The target is a DUF4377 domain-containing protein from Bacteroides.

Target sequence: MGMKFNLKWMNLIILCFFAALCSSCLDNEDDEDWSEVVNLYVASEKGEYYPQEYPNGLAPLEGIKIKEHPNDEWTIISINGIKGFVYEEGFEYYLRVEKTHLGNPPADGMDVIYKLIEIISKE

Starting binder sequence: DLQEELEDYQEVLRLANAYYQYYAYQAQNGVISAEEAARLFAAVLRRRFRYLEYLRRRRLRRARRAQ

Here is the predicted structure of the unmutated complex.
């Protein structure tokens, strides 16, 4: 068994991806998503992002530090966590975003989506 | 919209690559078997694809309401 991990992994990835695409026909009537426009502070230094159920011993991914109000604690989300926004370390940002509260996300999934409307400042 | 869906898939792929590297390393070093590594990775993929499917259904609902 010389062809161990890579071949089985590739087949599993392709099968799982295809199966996920094929299962999209059902509607869920309990979806009560709602959105608001908020402003976000984004820190100039990256944060360490730990996804839900991230294994012990695995290095964290790159994240960004965000907060809505000056007195809030920083929260770290994925560096790709604001759709349409390309983060550059070293700049302090003030952003206008659409914040969507998901009504029925998977139990271990994100319950908020951010989408960039406008970069108010980049200093 | 198609760009947002692409961004979601790209994030899942970034996460999947990190998990793949980790479980592959553990299997190569005998910490877990290749079979256990495959099971753990498949579980990660199932969770992430379930989230992508949720987002896709949400986009379809939004598209219908906009019509």
């Amino acid at each position: 068994m010389g062809m161990k991990f890579n071949l089985k992994w590739m087949n599993l990835i392709i099968l799982c991806f295809f199966a996920a695409l094929c299962s999209s026909c059902l509607d869920n009537e309990d979806d009560e998503d709602w959105s608001e426009v908020v402003n976000l502070y984004v820190a100039s230094e990256k944060g360490e992002y730990y996804p839900q159920e991230y294994p012990n011993g695995l290095a964290p991914l790159e994240g960004i530090k965000i907060k809505e109000h000056p007195n809030d604690e920083w929260t770290i989300i994925s560096i790709n966590g604001i759709k349409g926004f390309v983060y550059e370390e070293g700049f302090e940002y003030y952003l206008r975003v659409e914040k969507t509260h998901l009504g029925n996300p998977p139990a271990d999934g994100m319950d908020v989506i951010y989408k960039l409307i406008e970069i108010i400042s980049k200093e | 919209d198609l760009q947002e869906e692409l961004e979601d898939y790209q994030e899942v792929l970034r996460l999947a690559n990190a998990y793949y590297q980790y479980y592959a390393y553990q299997a190569q070093n005998g910490v877990i078997s290749a079979e256990e590594a495959a099971r753990l990775f498949a579980a990660v993929l199932r969770r992430r694809f379930r989230y992508l499917e949720y987002l896709r259904r949400r986009r379809l609902r939004r598209a219908r309401r906009a019509q």

All structures and binding effects described here are computed predictions, not measurements.

## Mutant 1

Q: The starting binder is the first baseline. Its Arg14 touches target Leu61 and hydrogen-bonds to Ser78, while its Tyr51 rests on target Pro106 and Gly109. What does Arg14Lys/Tyr51Ile do?

A: It is predicted to diminish binding, and no reliable pose emerges. Lysine offers fewer hydrogen-bond donors and isoleucine lacks a flat ring; either could matter.

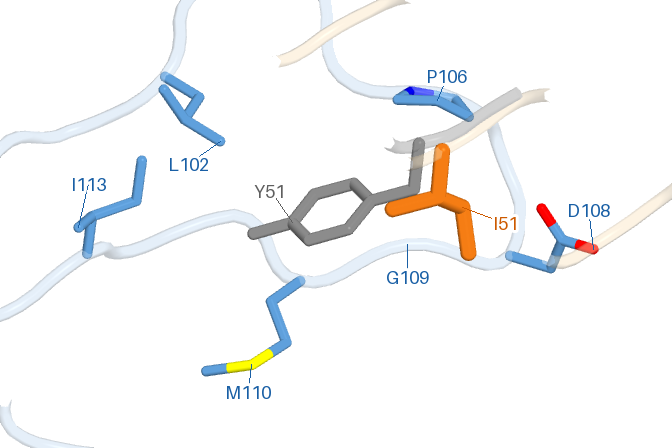
Tyr51Ile near target Pro106 and Gly109, with the old side chain gray, the new one orange and target residues blue. In every panel, a dashed line is a polar contact in that particular model; the text counts only contacts that most of the models share.

## Mutant 2

Q: Binder Leu60 has no lasting target contact, and Arg64 grazes target Asp27. How does Leu60Lys/Arg64Ala fare?

A: It is predicted to be tolerated, and the baseline stays. Neither new residue engages the target, so probably little is at stake here.

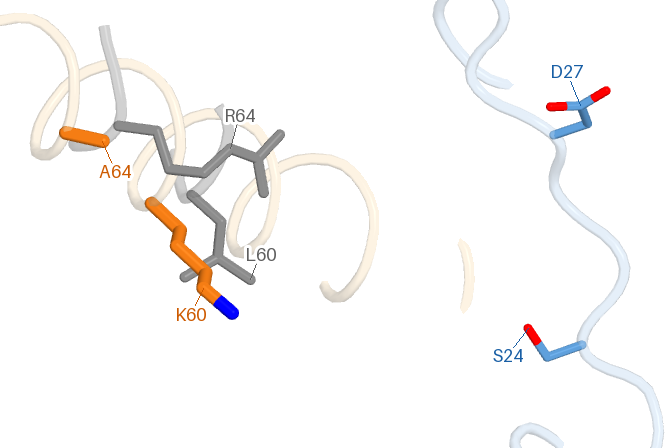
Leu60Lys/Arg64Ala with target Ser24 and Asp27.

## Mutant 3

Q: Binder Ala24 sits against target Phe5, while Arg39 has no steady partner. What follows from Ala24Tyr/Arg39Ala?

A: The modelled interaction holds level, so neither replacement is kept. Tyr24 meets target Lys4 instead, and binder Tyr22 loses its hydrogen bond to the target's Asn56 backbone.

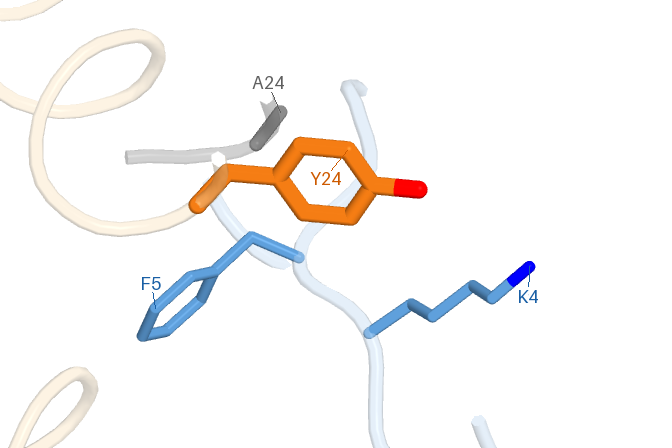
Ala24Tyr beside target Lys4 and Phe5.

## Mutant 4

Q: Binder Leu15 contacts target Pro51 and Leu61, and Tyr22 contacts target Pro55, Leu58 and the Asn56 backbone. Binder Ala38 is free, and Glu53 brushes target Ser24. What about Leu15Met/Tyr22Phe/Ala38Phe/Glu53Asp?

A: By the model, binding is about as likely, and the baseline stands. Met15 keeps only Pro51, and Phe22 keeps its packing without the hydrogen bond. Phe38 reaches target Lys8, Trp9 and Leu12, so gains may offset losses.

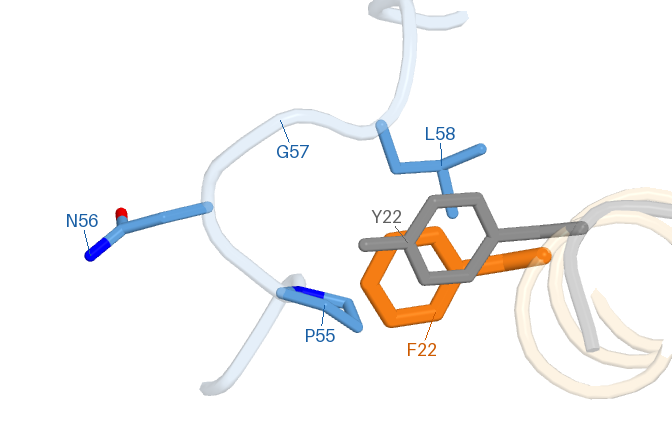
Tyr22Phe beside target Pro55, Asn56 and Leu58.

## Mutant 5

Q: Binder Glu11 hydrogen-bonds to target Ser78 and Asn80, whereas Arg56 has no regular contact. What happens with Glu11Asn/Arg56His?

A: The modelled interaction gets much weaker, leaving the binder's placement uncertain. Shorter, uncharged asparagine may miss those hydrogen bonds, although His56 could share the blame.

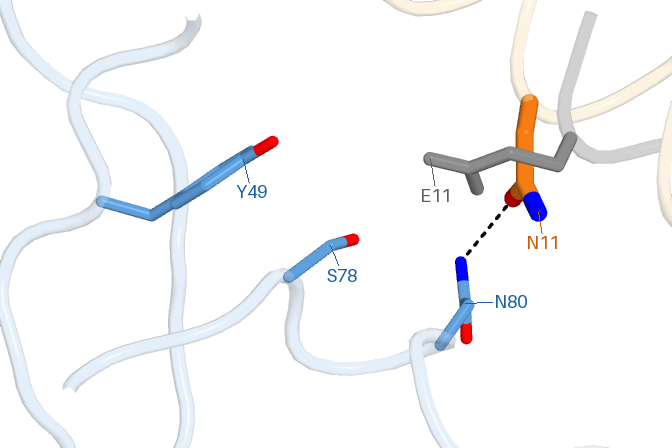
Glu11Asn near target Ser78 and Asn80.

## Mutant 6

Q: Binder Tyr54 lies on target Leu102 and Asn104 through Pro106, and Phe49 on target Phe17. Binder Ala18 and Arg61 make only glancing contacts. How does Ala18Val/Phe49Leu/Tyr54His/Arg61Asn compare?

A: This mutant is less likely to bind, by the model, and has no dependable pose. A smaller, more polar histidine may cover the proline-rich loop poorly, but four replacements obscure the cause.

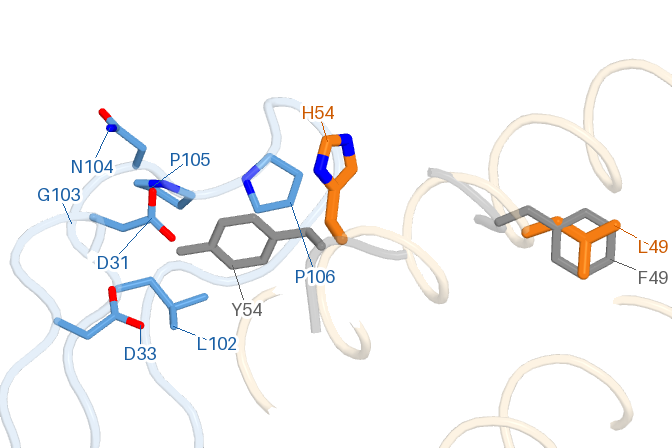
Tyr54His and Phe49Leu, with target Leu102, Asn104, Pro105 and Pro106.

## Mutant 7

Q: Binder Arg50 skims target Pro106, and Tyr51 rests on that proline and Gly109. What does Arg50Ile/Tyr51Trp bring?

A: It is predicted to boost binding greatly and becomes the baseline. Ile50 packs against Pro106, while Trp51 extends its reach to target Leu102, Met110 and Ile113. Together they probably bury more of this hydrophobic patch.

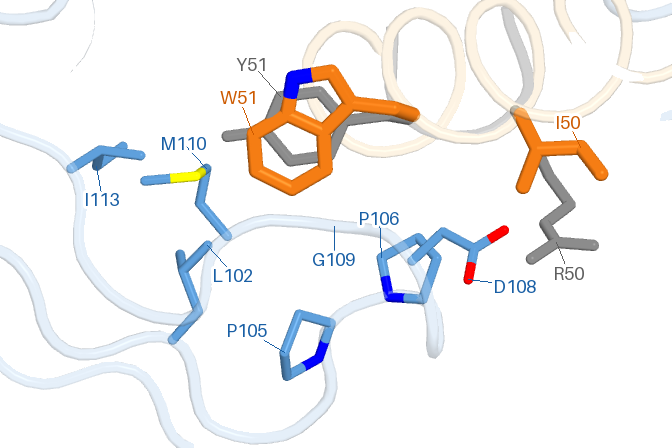
Arg50Ile/Tyr51Trp with target Leu102, Pro106, Met110 and Ile113.

## Mutant 8

Q: Binder Ala18 lightly touches target Tyr54, Leu58 and Leu61, and Ile50 sits on target Pro106. What is the effect of Ala18Asn/Ile50Arg?

A: It is predicted to be damaging and is dropped. Asn18 hydrogen-bonds to target Tyr54 and contacts Leu58, but Arg50 hardly reaches Pro106. Lost packing, or a polar group in greasy surroundings, may outweigh the new bond.

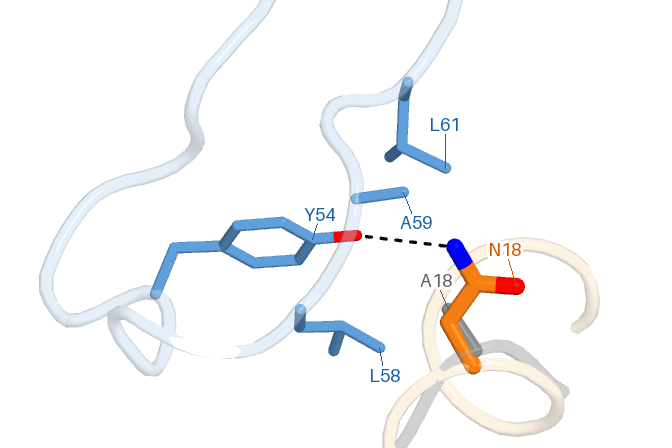
Ala18Asn among target Tyr54, Leu58 and Leu61.

## Mutant 9

Q: Binder Ala16 grazes target Met10 and Ile14, and Phe49 now contacts target Ile14, Phe17 and Leu21. Where does Ala16Leu/Phe49Met lead?

A: Predicted binding is essentially unchanged, as is the baseline. Leu16 finds no steady partner and Met49 retains only Phe17, suggesting that the ring is dispensable.

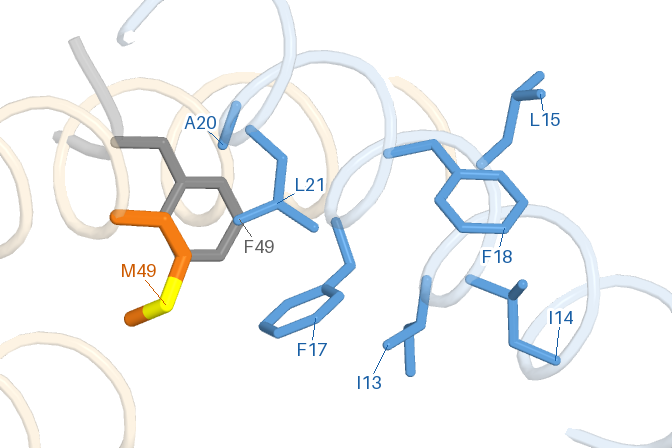
Phe49Met near target Ile14, Phe17 and Leu21.

## Mutant 10

Q: Binder Leu15 touches target Pro51 and Leu61, while Phe49 faces target Ile14, Phe17 and Leu21. How about Leu15Ile/Phe49Met?

A: The pair is predicted to be tolerated but is not adopted. Ile15 keeps Pro51, and Met49 keeps Ile14 and Phe17. Both remain hydrophobic, which may suffice.

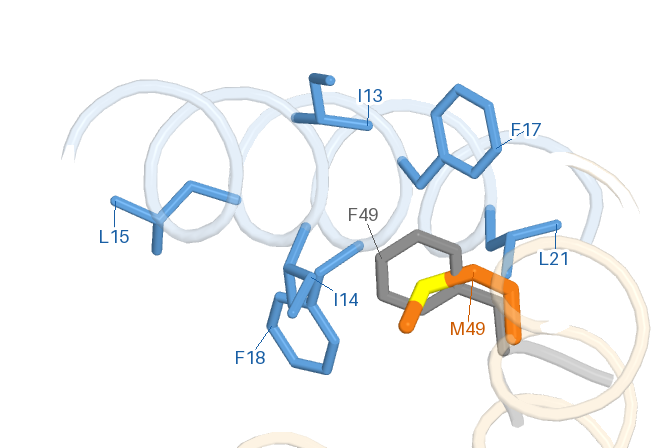
Phe49Met with target Ile14 and Phe17.

## Mutant 11

Q: Binder Arg47 forms a salt bridge with target Asp108, Leu13 and Phe49 both contact target Ile14, and Arg65 brushes target Asp31. What comes of Leu13Met/Arg47Leu/Phe49Leu/Arg65Ile?

A: By the model, binding is far less likely, with no trustworthy pose. Removing positive charges near acidic target loops is a plausible cause. However, Phe49Leu also appears in mutant 6, so it remains suspect.

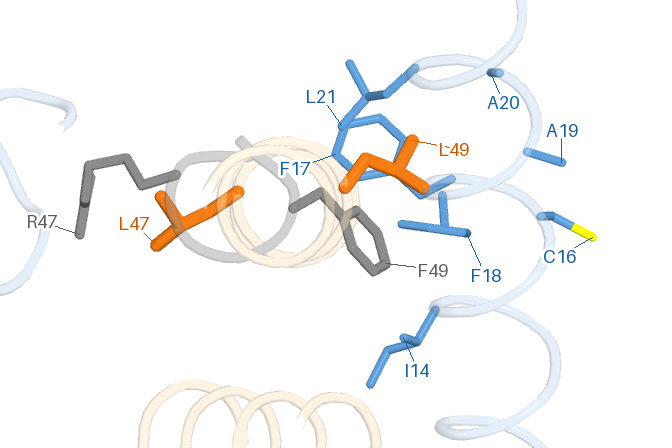
Phe49Leu and Arg47Leu laid onto the earlier pose, with target Ile14, Phe17 and Leu21.

## Mutant 12

Q: Binder Ala16 and Asn17 both skim target Met10, and Ala16 also skims Ile14. What does Ala16Glu/Asn17Tyr do?

A: Predicted binding diminishes sharply, and the model cannot place the binder with confidence. A charge beside the hydrophobic target helix, or crowding by the new ring, could be responsible.

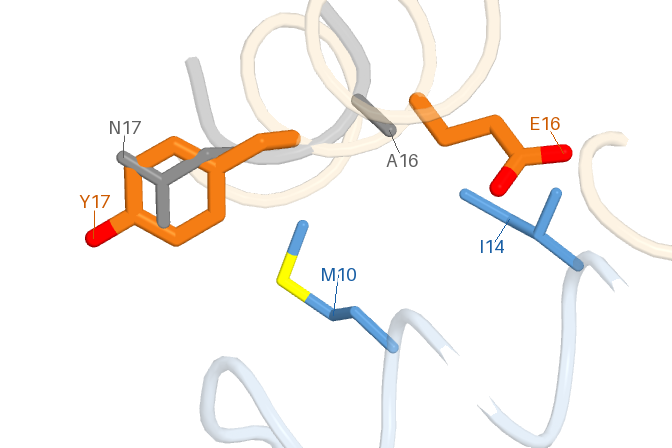
Ala16Glu/Asn17Tyr laid onto the earlier pose near target Met10 and Ile14.

## Mutant 13

Q: Binder Leu15 contacts target Pro51 and Leu61, and Tyr19 lies against target Tyr54 and Pro55. How does Leu15Ile/Tyr19Val fare?

A: The modelled interaction gets stronger, making this the baseline. Ile15 keeps Pro51, and Val19 keeps both partners. Binder Tyr23 now meets target Pro55, and Tyr22 regains its bond to the Asn56 backbone. Smaller valine may let the loop settle closer, though it is never tested alone.

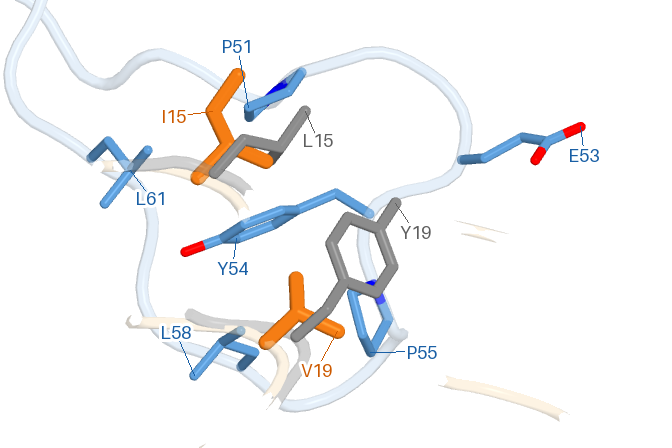
Leu15Ile/Tyr19Val beside target Pro51, Tyr54 and Pro55.

## Mutant 14

Q: Binder Tyr22 lines the target's Pro55 to Leu58 loop, Arg47 and Arg61 pair with target Glu53 and Glu29 respectively, and the binder's own Glu53 is free. What follows from Tyr22Trp/Arg47Lys/Glu53Leu/Arg61Gln?

A: The set is predicted to be neutral and is not kept. Trp22 preserves the packing without the backbone hydrogen bond, and Gln61 loses the salt bridge. Lys47 pairs with target Glu53 and Asp108, suggesting that either positive side chain serves there.

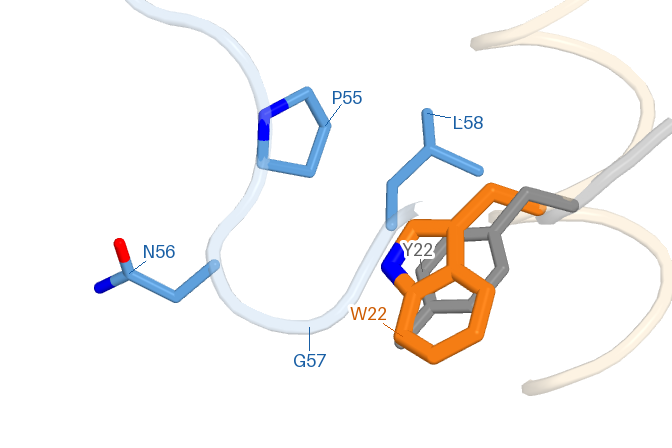
Tyr22Trp along target Pro55, Gly57 and Leu58.

## Mutant 15

Q: Binder Arg48 hydrogen-bonds to the target's Gln52 backbone, while Ala16, Leu45 and Phe49 now lack steady contacts. What happens with Ala16Leu/Leu45Glu/Arg48Tyr/Phe49Met?

A: It is predicted to be advantageous, and all four replacements enter the baseline. The pose shifts, Tyr48 preserves the Gln52 bond, and the other three lightly touch target Ile13. Binder Arg56 also reaches target Ala20. These modest contacts do not clearly explain the gain.

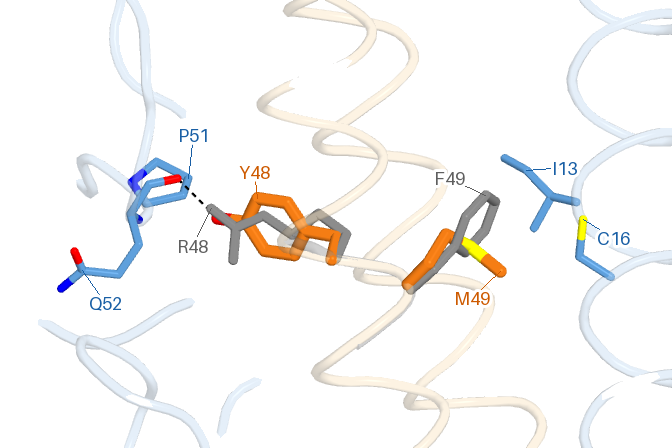
Phe49Met and Arg48Tyr near target Ile13, Cys16 and Gln52, with the old binder laid onto the new pose.

## Mutant 16

Q: Binder Glu53 grazes target Ala20, and Arg62 has no lasting partner. What does Glu53Gln/Arg62Lys change?

A: The modelled interaction stays about as strong, so the baseline remains. The pose moves again, and Gln53 contacts target Leu21. Such shifting suggests that contacts with this target helix are loosely defined.

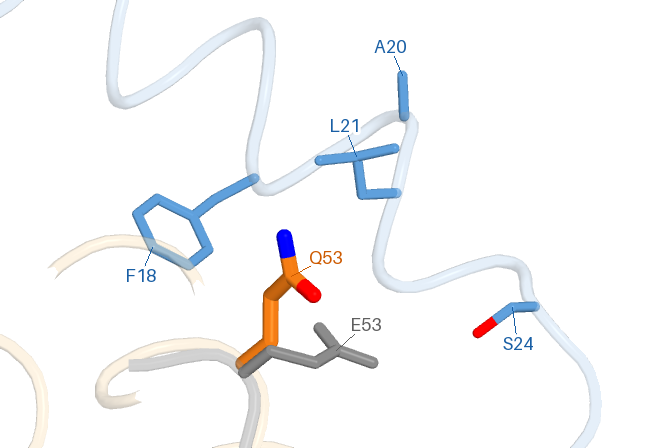
Glu53Gln near target Ala20 and Leu21.

## What the target wants

The best design is mutant 15, which also carries the replacements of mutants 7 and 13. By the model, it is far more likely to bind than the starting binder, and its interface is confidently predicted.

Final binder sequence: DLQEELEDYQEVLRILNAVYQYYAYQAQNGVISAEEAARLFAAVERRYMIWLEYLRRRRLRRARRAQ

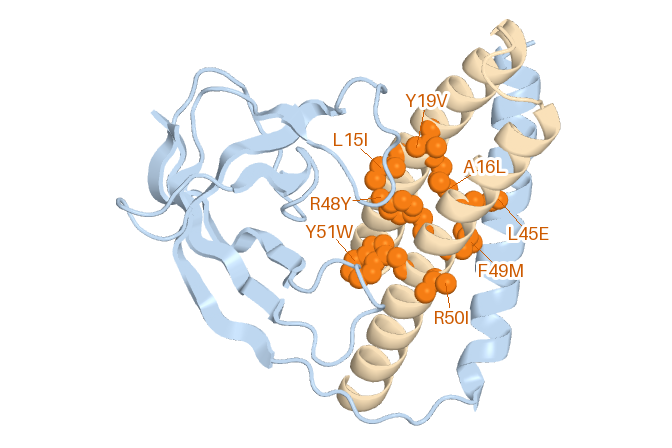
The final complex, with the target pale blue, the binder pale orange and side chains that differ from the start as orange spheres.

The predictions favor hydrophobic cover for the target's Leu102, Pro106 and Met110 patch, supplied by binder Ile50, Trp51 and Tyr54. At target Pro51 through Leu58, they favor compact hydrophobic residues at binder positions 15 and 19, with an aromatic ring at 22.

Polar contacts surround this packing. Binder Glu11 and Arg14 hydrogen-bond to target Ser78, and binder Glu4 and Asp8 pair with target Lys115 and Lys83. Binder Arg57, Arg58 and Arg65 meet target Asp27, Asp33 and Asp31, and position 47 appears to suit a positive charge.

The predictions argue against shrinking the binder's rings at 51 and 54, shortening Glu11, removing the charge at 47, or placing glutamate at 16 beside tyrosine at 17. Each warning comes from combined replacements, so individual blame stays uncertain.